# Minibinder variants against Antitoxin

Target, Antitoxin: MAYEEVLTYLQDVLDAIDDMQSCFVGFPNRYDLFENDIMRRCVVERKVEIMGEAINRIRKVDASVVIPNARAIIDTRNRIIHAYDNVQADFLWSLVIRHIPELKKDIECIIADYEEQYNRENNPDFPLG

Starting minibinder: STPEEEARFREFQAMARPHLEQVLRNARERGDLFITVVMEASLHRLAQADPSNAAAGQKLYRSLAETVRHIAPDVSLDGLERAGRVLN

Structure prediction before any mutation:
């Protein structure tokens, strides 16, 4: 069903964000350490790709679900793949540190709104919680 | 590096910064997250560069120019290229 598919993909976005953030538990807020940390960089890059695919699938199933910066997230890997290595590292660091926390909040709100809208339309007597 | 090389590097930084800052402001105003993040990263790299290591200056210029050319192809390179000529 479209509802269950969209929720699954929204949860996939949150899971990818949580995986990226979990890489930094106990990691010092030092770009120089991240720049030289190939493993964390690979995880961040892969999870951004997974988010982009999930967002793309959401847009195809239900265009009414508006995700902030969807195009930028979908296109990230393809747009940075040929940049110098240190430019890629700076990009991923700025994205994860400066912008991913706000995206997480946006996705959480979108999930809550989507569930409420579905319940209103399909279960009109359902208590809103 | 010599004092002359360090002075040319500082001039490059001073000329490049306002160009990159204008691109950043425009991207923020449009809500273009990708270009915003690219320019944030580029300005961070430019600011962290040490003038006493001026031999790395041409490499930094090429890195910034390639970032803009590949990632933000609609952005004019004229100001950045003029700044880069200072390093010759």
């Amino acid at each position: 069903m479209a509802y269950e598919e969209v929720l699954t993909y929204l949860q996939d976005v949150l899971d990818a964000i949580d995986d990226m953030q979990s890489c930094f538990v106990g990691f010092p807020n030092r770009y120089d350490l991240f720049e030289n940390d190939i493993m964390r960089r690979c995880v961040v890059e892969r999870k951004v790709e997974i988010m982009g695919e999930a967002i793309n699938r959401i847009r195809k199933v239900d265009a009414s679900v508006v995700i902030p910066n969807a195009r930028a997230i979908i296109d990230t890997r393809n747009r940075i793949i040929h940049a110098y290595d240190n430019v890629q590292a700076d990009f991923l660091w700025s994205l994860v540190i400066r912008h991913i926390p706000e995206l997480k909040k946006d996705i959480e709100c979108i999930i809550a709104d989507y569930e409420e809208q579905y319940n209103r339309e399909n279960n009109p007597d359902f208590p809103l919680g | 590096s010599t004092p002359e090389e360090e002075a040319r590097f500082r001039e490059f930084q001073a000329m490049a910064r306002p160009h990159l800052e204008q691109v950043l402001r425009n991207a923020r105003e449009r809500g273009d997250l990708f270009i915003t993040v690219v320019m944030e990263a580029s300005l961070h790299r430019l600011a962290q560069a040490d003038p006493s290591n001026a031999a790395a200056g041409q490499k930094l210029y090429r890195s910034l120019a390639e970032t803009v050319r590949h990632i933000a192809p609609d952005v004019s390179l004229d100001g950045l290229e003029r700044a880069g000529r200072v390093l010759n």

All structures and binding effects described here were computed rather than measured, and would need experiments to confirm them.

## p.Phe34Tyr

Binder Phe34, in helix 2, lay against the target's Ala72, Thr76, Arg79, Ile80 and Phe91. With tyrosine there, the variant scored below the starting sequence, which remained the working design. No reliable binding pose emerged, but the added hydroxyl may have been costly to bury.

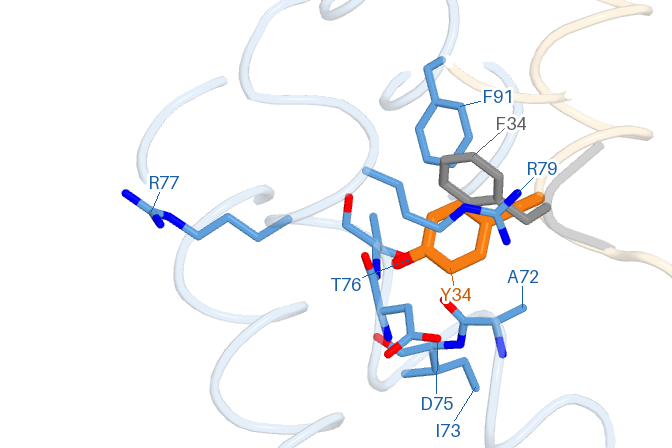
p.Phe34Tyr laid onto the earlier pose, with the old side chain gray, the new one orange and target residues, including Thr76, Arg79 and Phe91, blue. In every panel, a dashed line is a polar contact in that particular model; only those that persist from model to model count as bonds in the text.

## p.Phe34Trp

Tryptophan replaced the same phenylalanine, setting a larger ring beside target Ile80 and Phe91. Predicted binding was worse, and the mutation was dropped. The complex was too uncertain to interpret, though indole may have been too bulky for this space.

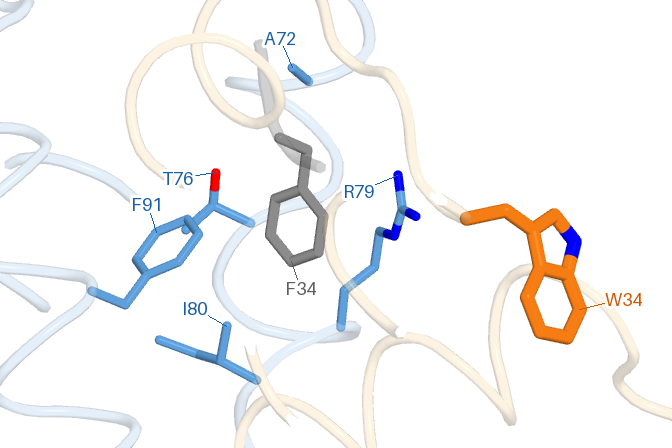
p.Phe34Trp overlaid on the earlier pose, near target Arg79, Ile80 and Phe91.

## p.His70Asp

In binder helix 3, His70 hydrogen-bonded to the backbone of target Arg79 and touched His82. The aspartate variant scored below the working design and could not be placed reliably. A carboxylate cannot donate a hydrogen bond, which might have mattered here.

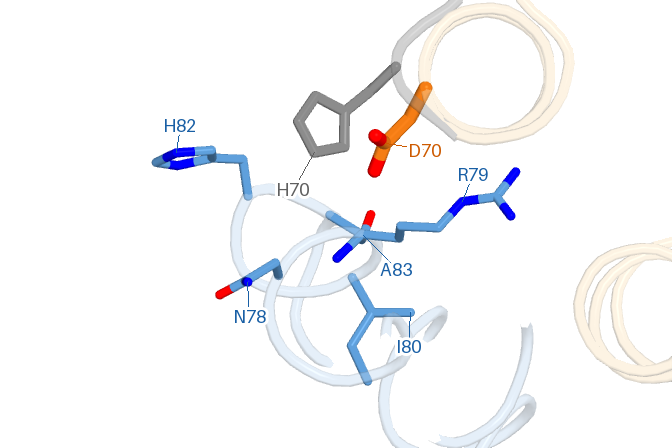
p.His70Asp on the earlier pose, beside target Arg79 and His82.

## p.Arg45Met

Arg45, in binder helix 2, formed a salt bridge with target Asp90. Exchanging it for methionine gave a variant predicted to bind worse, which was set aside. Without a dependable pose, loss of the charge pair was only a plausible explanation.

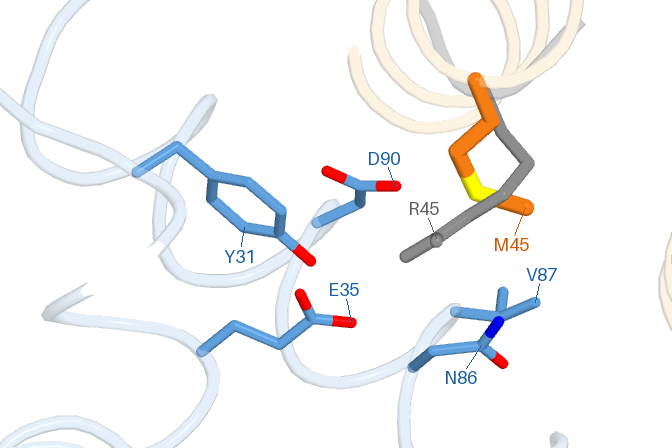
p.Arg45Met superimposed on the earlier pose, with target Tyr31, Glu35 and Asp90.

## p.Ser63Ile

Binder Ser63, in helix 3, only grazed the target's Tyr84, Asn86 and Val87. Isoleucine, branched and hydrophobic, scored below serine. The binder's placement was uncertain, and such faint original contacts did not explain the loss.

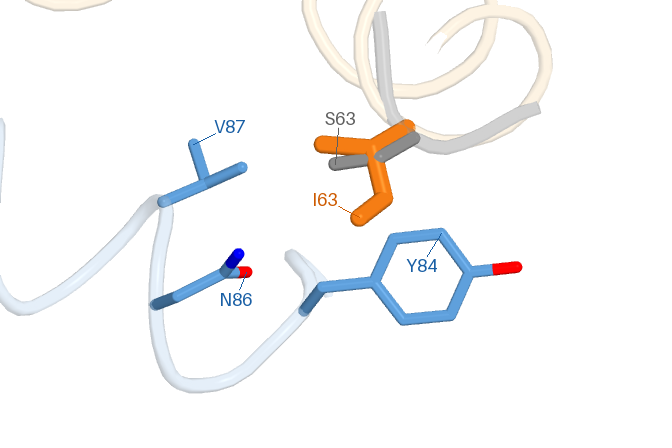
p.Ser63Ile on the earlier pose, facing target Tyr84, Asn86 and Val87.

## p.Glu40Asn

From binder helix 2, Glu40 hydrogen-bonded to target Ser94 and His99 and rested against Arg98. The asparagine variant was predicted to bind worse, so glutamate stayed. No trustworthy complex resulted, but a shorter, neutral side chain probably reached these partners less well and gave up attraction to Arg98.

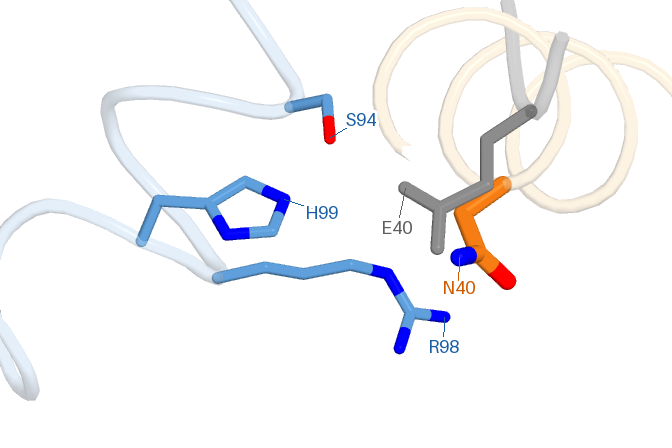
p.Glu40Asn with target Ser94, Arg98 and His99.

## p.Gly31Ser

This mutation added a serine side chain at Gly31, a binder loop residue in marginal contact with target Asn69. The variant scored below the working design, with no settled pose. The contacts offered no reason, although the loop may have needed glycine's backbone freedom.

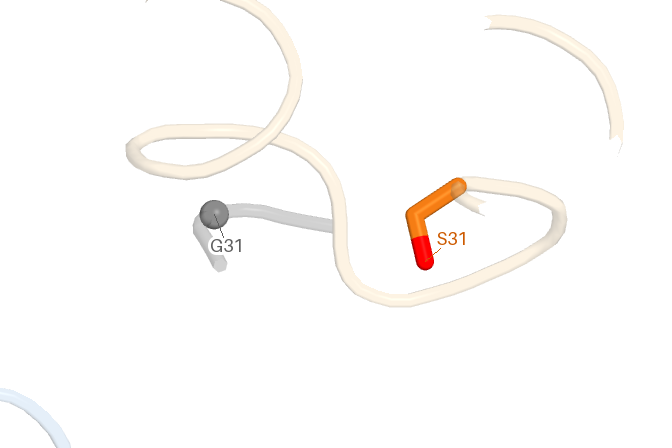
p.Gly31Ser on the earlier pose, with no target residue close enough to draw.

## p.Ser63Met

Long, flexible methionine took the place of binder Ser63, at the fringe of target Tyr84, Asn86 and Val87. It was predicted to bind worse than the working design. The docking was unreliable, but since methionine is unbranched, branching alone seemed unlikely to explain the losses here.

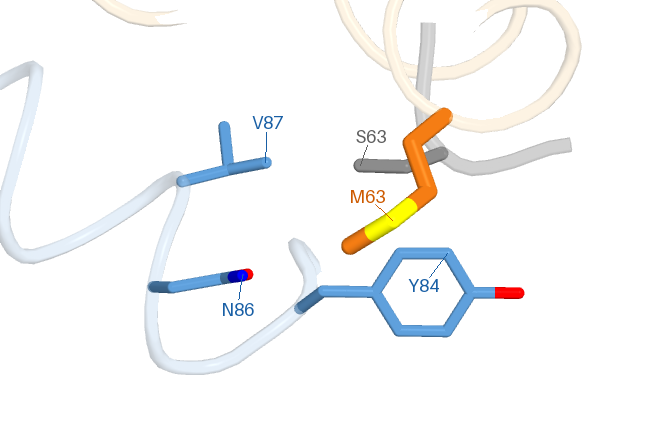
p.Ser63Met beside target Tyr84, Asn86 and Val87.

## p.Ser63Trp

The same lightly engaged serine became tryptophan, bringing a broad aromatic surface near target Tyr84. This variant scored below the working design. Its pose was too doubtful to show whether the ring found a partner.

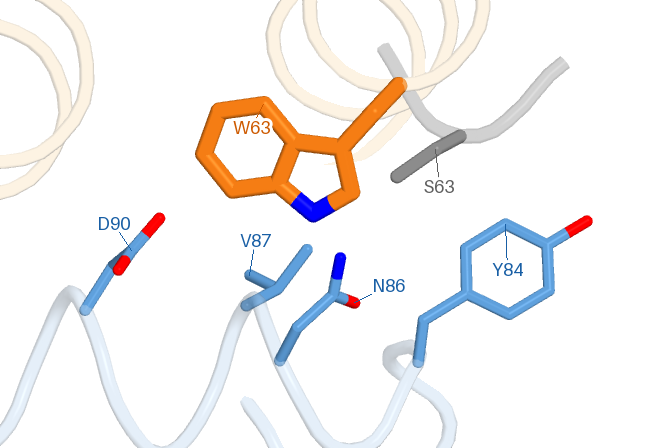
p.Ser63Trp among target Tyr84, Asn86, Val87 and Asp90.

## p.Ser63Ala

Alanine removed just the hydroxyl of binder Ser63, next to target Asn86. Predicted binding worsened, leaving the starting sequence as the working design. No clear pose emerged, and bulk could not be the cause. The starting interface may simply have been too marginal to absorb small changes.

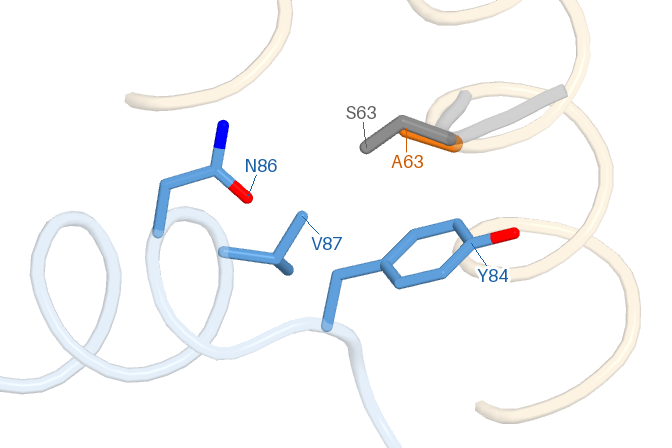
p.Ser63Ala overlaid on the earlier pose, with target Tyr84, Asn86 and Val87.

## p.His44Asp

His44, in binder helix 2, touched target Tyr31 and hydrogen-bonded to Asp90. With aspartate in its place, the variant scored far above the starting sequence and became the working design.

Asp44 took different target partners, forming a hydrogen bond with Trp93 and a salt bridge with Arg98. A carboxylate suits both an indole NH and a positive guanidinium group, which likely accounted for much of the gain. Elsewhere, binder Val37 gained a backbone hydrogen bond to target Ser94, and binder Val38 and Arg45 met target Val87 and Tyr31, respectively. Binder Leu33 lost contact with target His99.

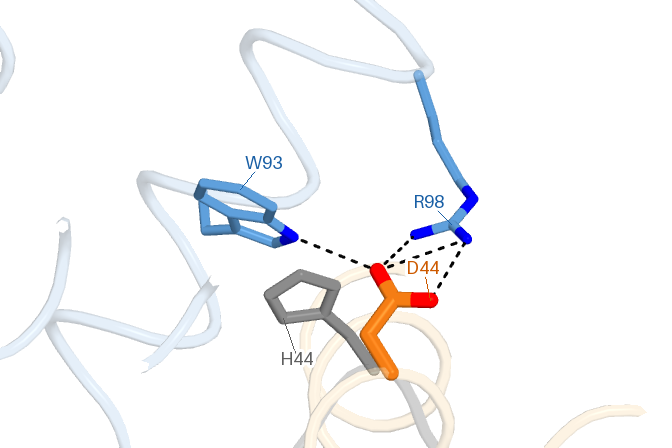
p.His44Asp with target Trp93 and Arg98, the old binder laid onto the new pose.

## p.Val37Leu

Binder Val37, in helix 2, sat among target Phe91, Ser94, Leu95 and His99. The leucine variant was predicted to bind better and was carried forward.

Leu37 kept those neighbours and the backbone hydrogen bond to Ser94, so its extra carbon probably filled the same partly hydrophobic pocket more fully. Binder Val38 now touched target Asp90. Target Ser94 gained a backbone hydrogen bond with binder Ala41 while losing its bond to binder Glu40.

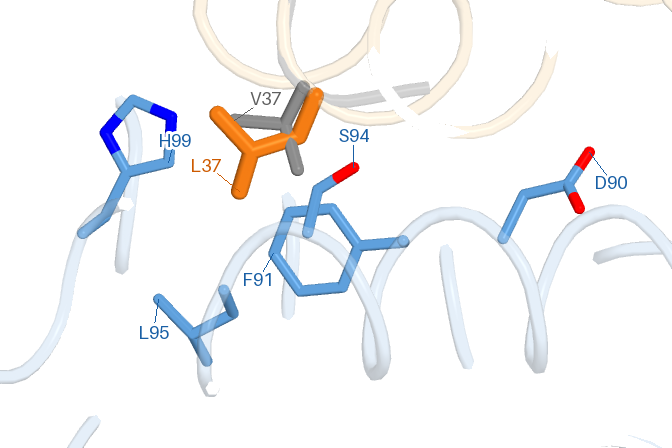
p.Val37Leu among target Phe91, Ser94, Leu95 and His99.

## p.Thr67Ser

In the working design, Thr67 of helix 3 hydrogen-bonded to target Asn86. Serine scored about level with it, and threonine was retained. Ser67 made the same bond, suggesting that the methyl group contributed little.

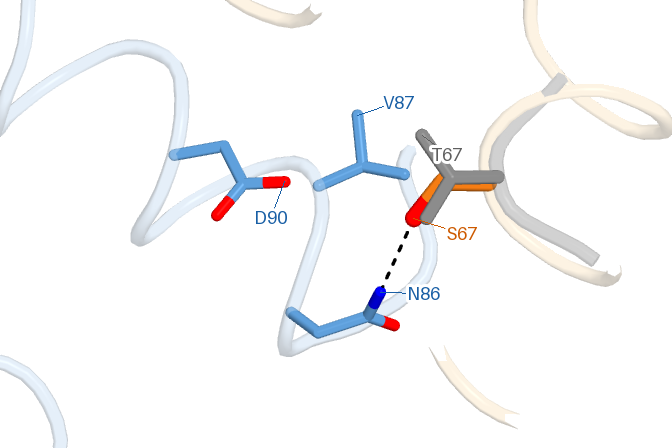
p.Thr67Ser near target Asn86, Val87 and Asp90.

## p.Leu33Trp

Leu33, early in binder helix 2, leaned on target Asn69 and Ala72. A variant with tryptophan here scored above the working design and replaced it. Trp33 preserved those contacts and extended to target Ile73, Phe91 and Leu95. The larger ring likely covered hydrophobic surface beyond leucine's reach.

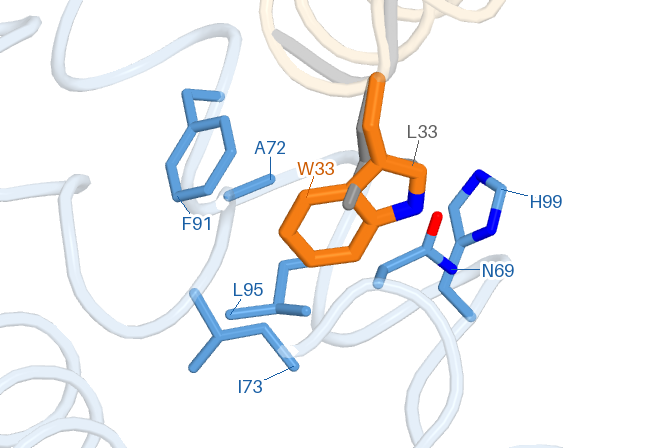
p.Leu33Trp with target Asn69, Ala72, Ile73, Phe91 and Leu95.

## p.Ala41Gly

Binder Ala41, in helix 2, contacted target Asp90 and made a backbone hydrogen bond to Ser94. Trimmed to glycine, it gave a variant predicted to bind better, and the mutation was kept.

Gly41 only brushed target Tyr31, Asp90, Trp93 and Ser94, but binder Asp44 now settled against Trp93. Binder Ser63 lost a hydrogen bond to target Asn86. Although glycine usually destabilizes helices, removing the methyl may have allowed a closer approach around Trp93.

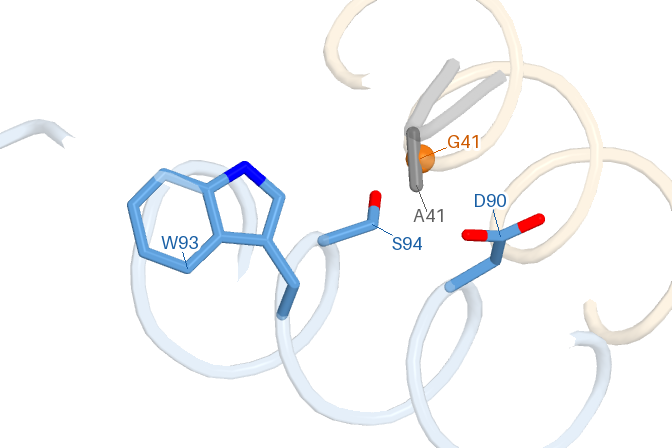
p.Ala41Gly opposite target Asp90, Trp93 and Ser94.

## p.Ser63Ala in the updated working design

Binder Ser63, now making a backbone hydrogen bond to target Asn86, was again changed to alanine. This time predicted binding was essentially unchanged, and serine stayed.

Ala63 kept the backbone bond and nestled against Asn86. Binder Arg45 gained a salt bridge with target Glu35 and hydrogen bonds to target Tyr31 and the Asn86 backbone, without net benefit. The contrast with the earlier alanine variant suggested that tolerance here depended on the rest of the interface.

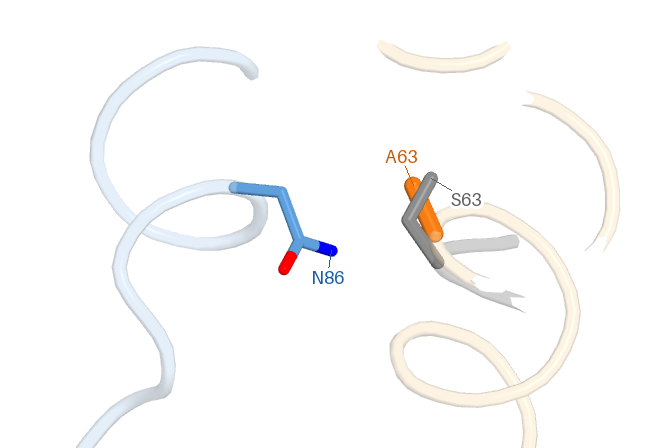
p.Ser63Ala next to target Asn86.

## p.Val38His

Val38, in binder helix 2, made hydrophobic contact with target Val87 and Phe91. The histidine variant scored below the working design and was not adopted.

His38 kept those contacts and hydrogen-bonded to target Asp90 and the Val87 backbone, while binder Phe34 picked up target Ala72, Asp75 and Thr76. However, binder Arg45 lost its salt bridge to Asp90, and binder Thr67 its hydrogen bond to target Asn86. The larger, polar ring may have displaced interactions worth more than those it added.

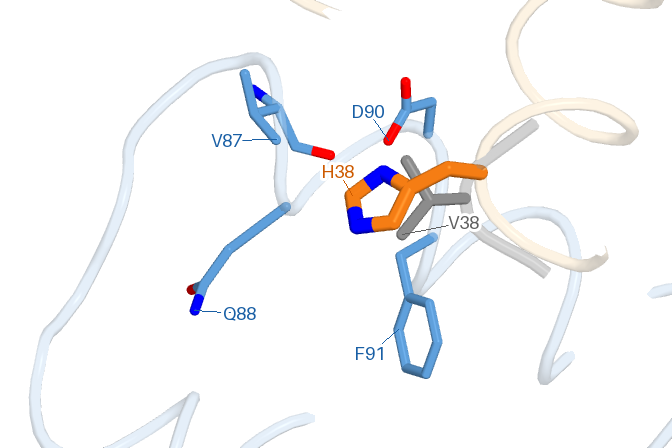
p.Val38His with target Val87, Asp90 and Phe91.

## The final design and what the predictions favored

The best design combined p.Leu33Trp, p.Val37Leu, p.Ala41Gly and p.His44Asp. It scored far above the start, and its interface was modelled with confidence.

Final sequence: STPEEEARFREFQAMARPHLEQVLRNARERGDWFITLVMEGSLDRLAQADPSNAAAGQKLYRSLAETVRHIAPDVSLDGLERAGRVLN

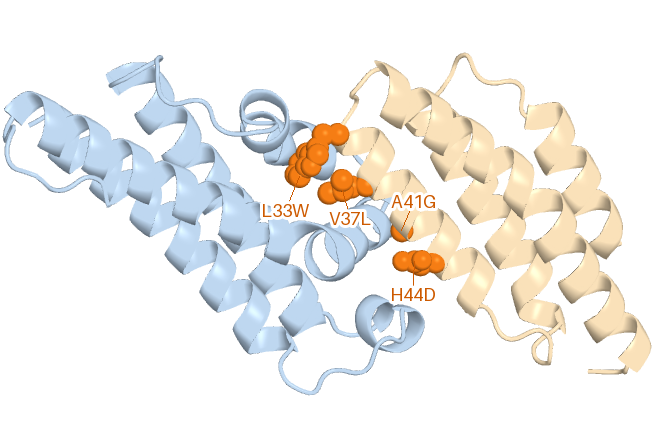
The final complex, with the target pale blue, the binder pale orange and side chains differing from the start as orange spheres.

The predictions favored an interface carried mainly by binder helix 2, with hydrophobic side chains gathered around target Phe91: a large aromatic at 33, phenylalanine at 34, leucine at 37 and compact valine at 38. Beside this cluster they favored complementary polar groups. Binder Asp44, which gave the largest gain, paired with target Trp93 and Arg98, binder Glu40 with target Ser94 and His99, and binder Arg45 with target Asp90. Glycine suited position 41, while small residues at 63 and 67 in helix 3 engaged target Asn86, with threonine or serine serving at 67.

The predictions disfavored histidine at binder position 38. In the starting background, they also argued against enlarging Phe34 or Ser63, replacing Glu40 or Arg45 with the neutral residues tried, and placing serine at 31 or aspartate at 70, although uncertain poses left the reasons tentative. Extra contacts alone did not ensure better predicted binding, particularly when they came at the expense of an existing salt bridge.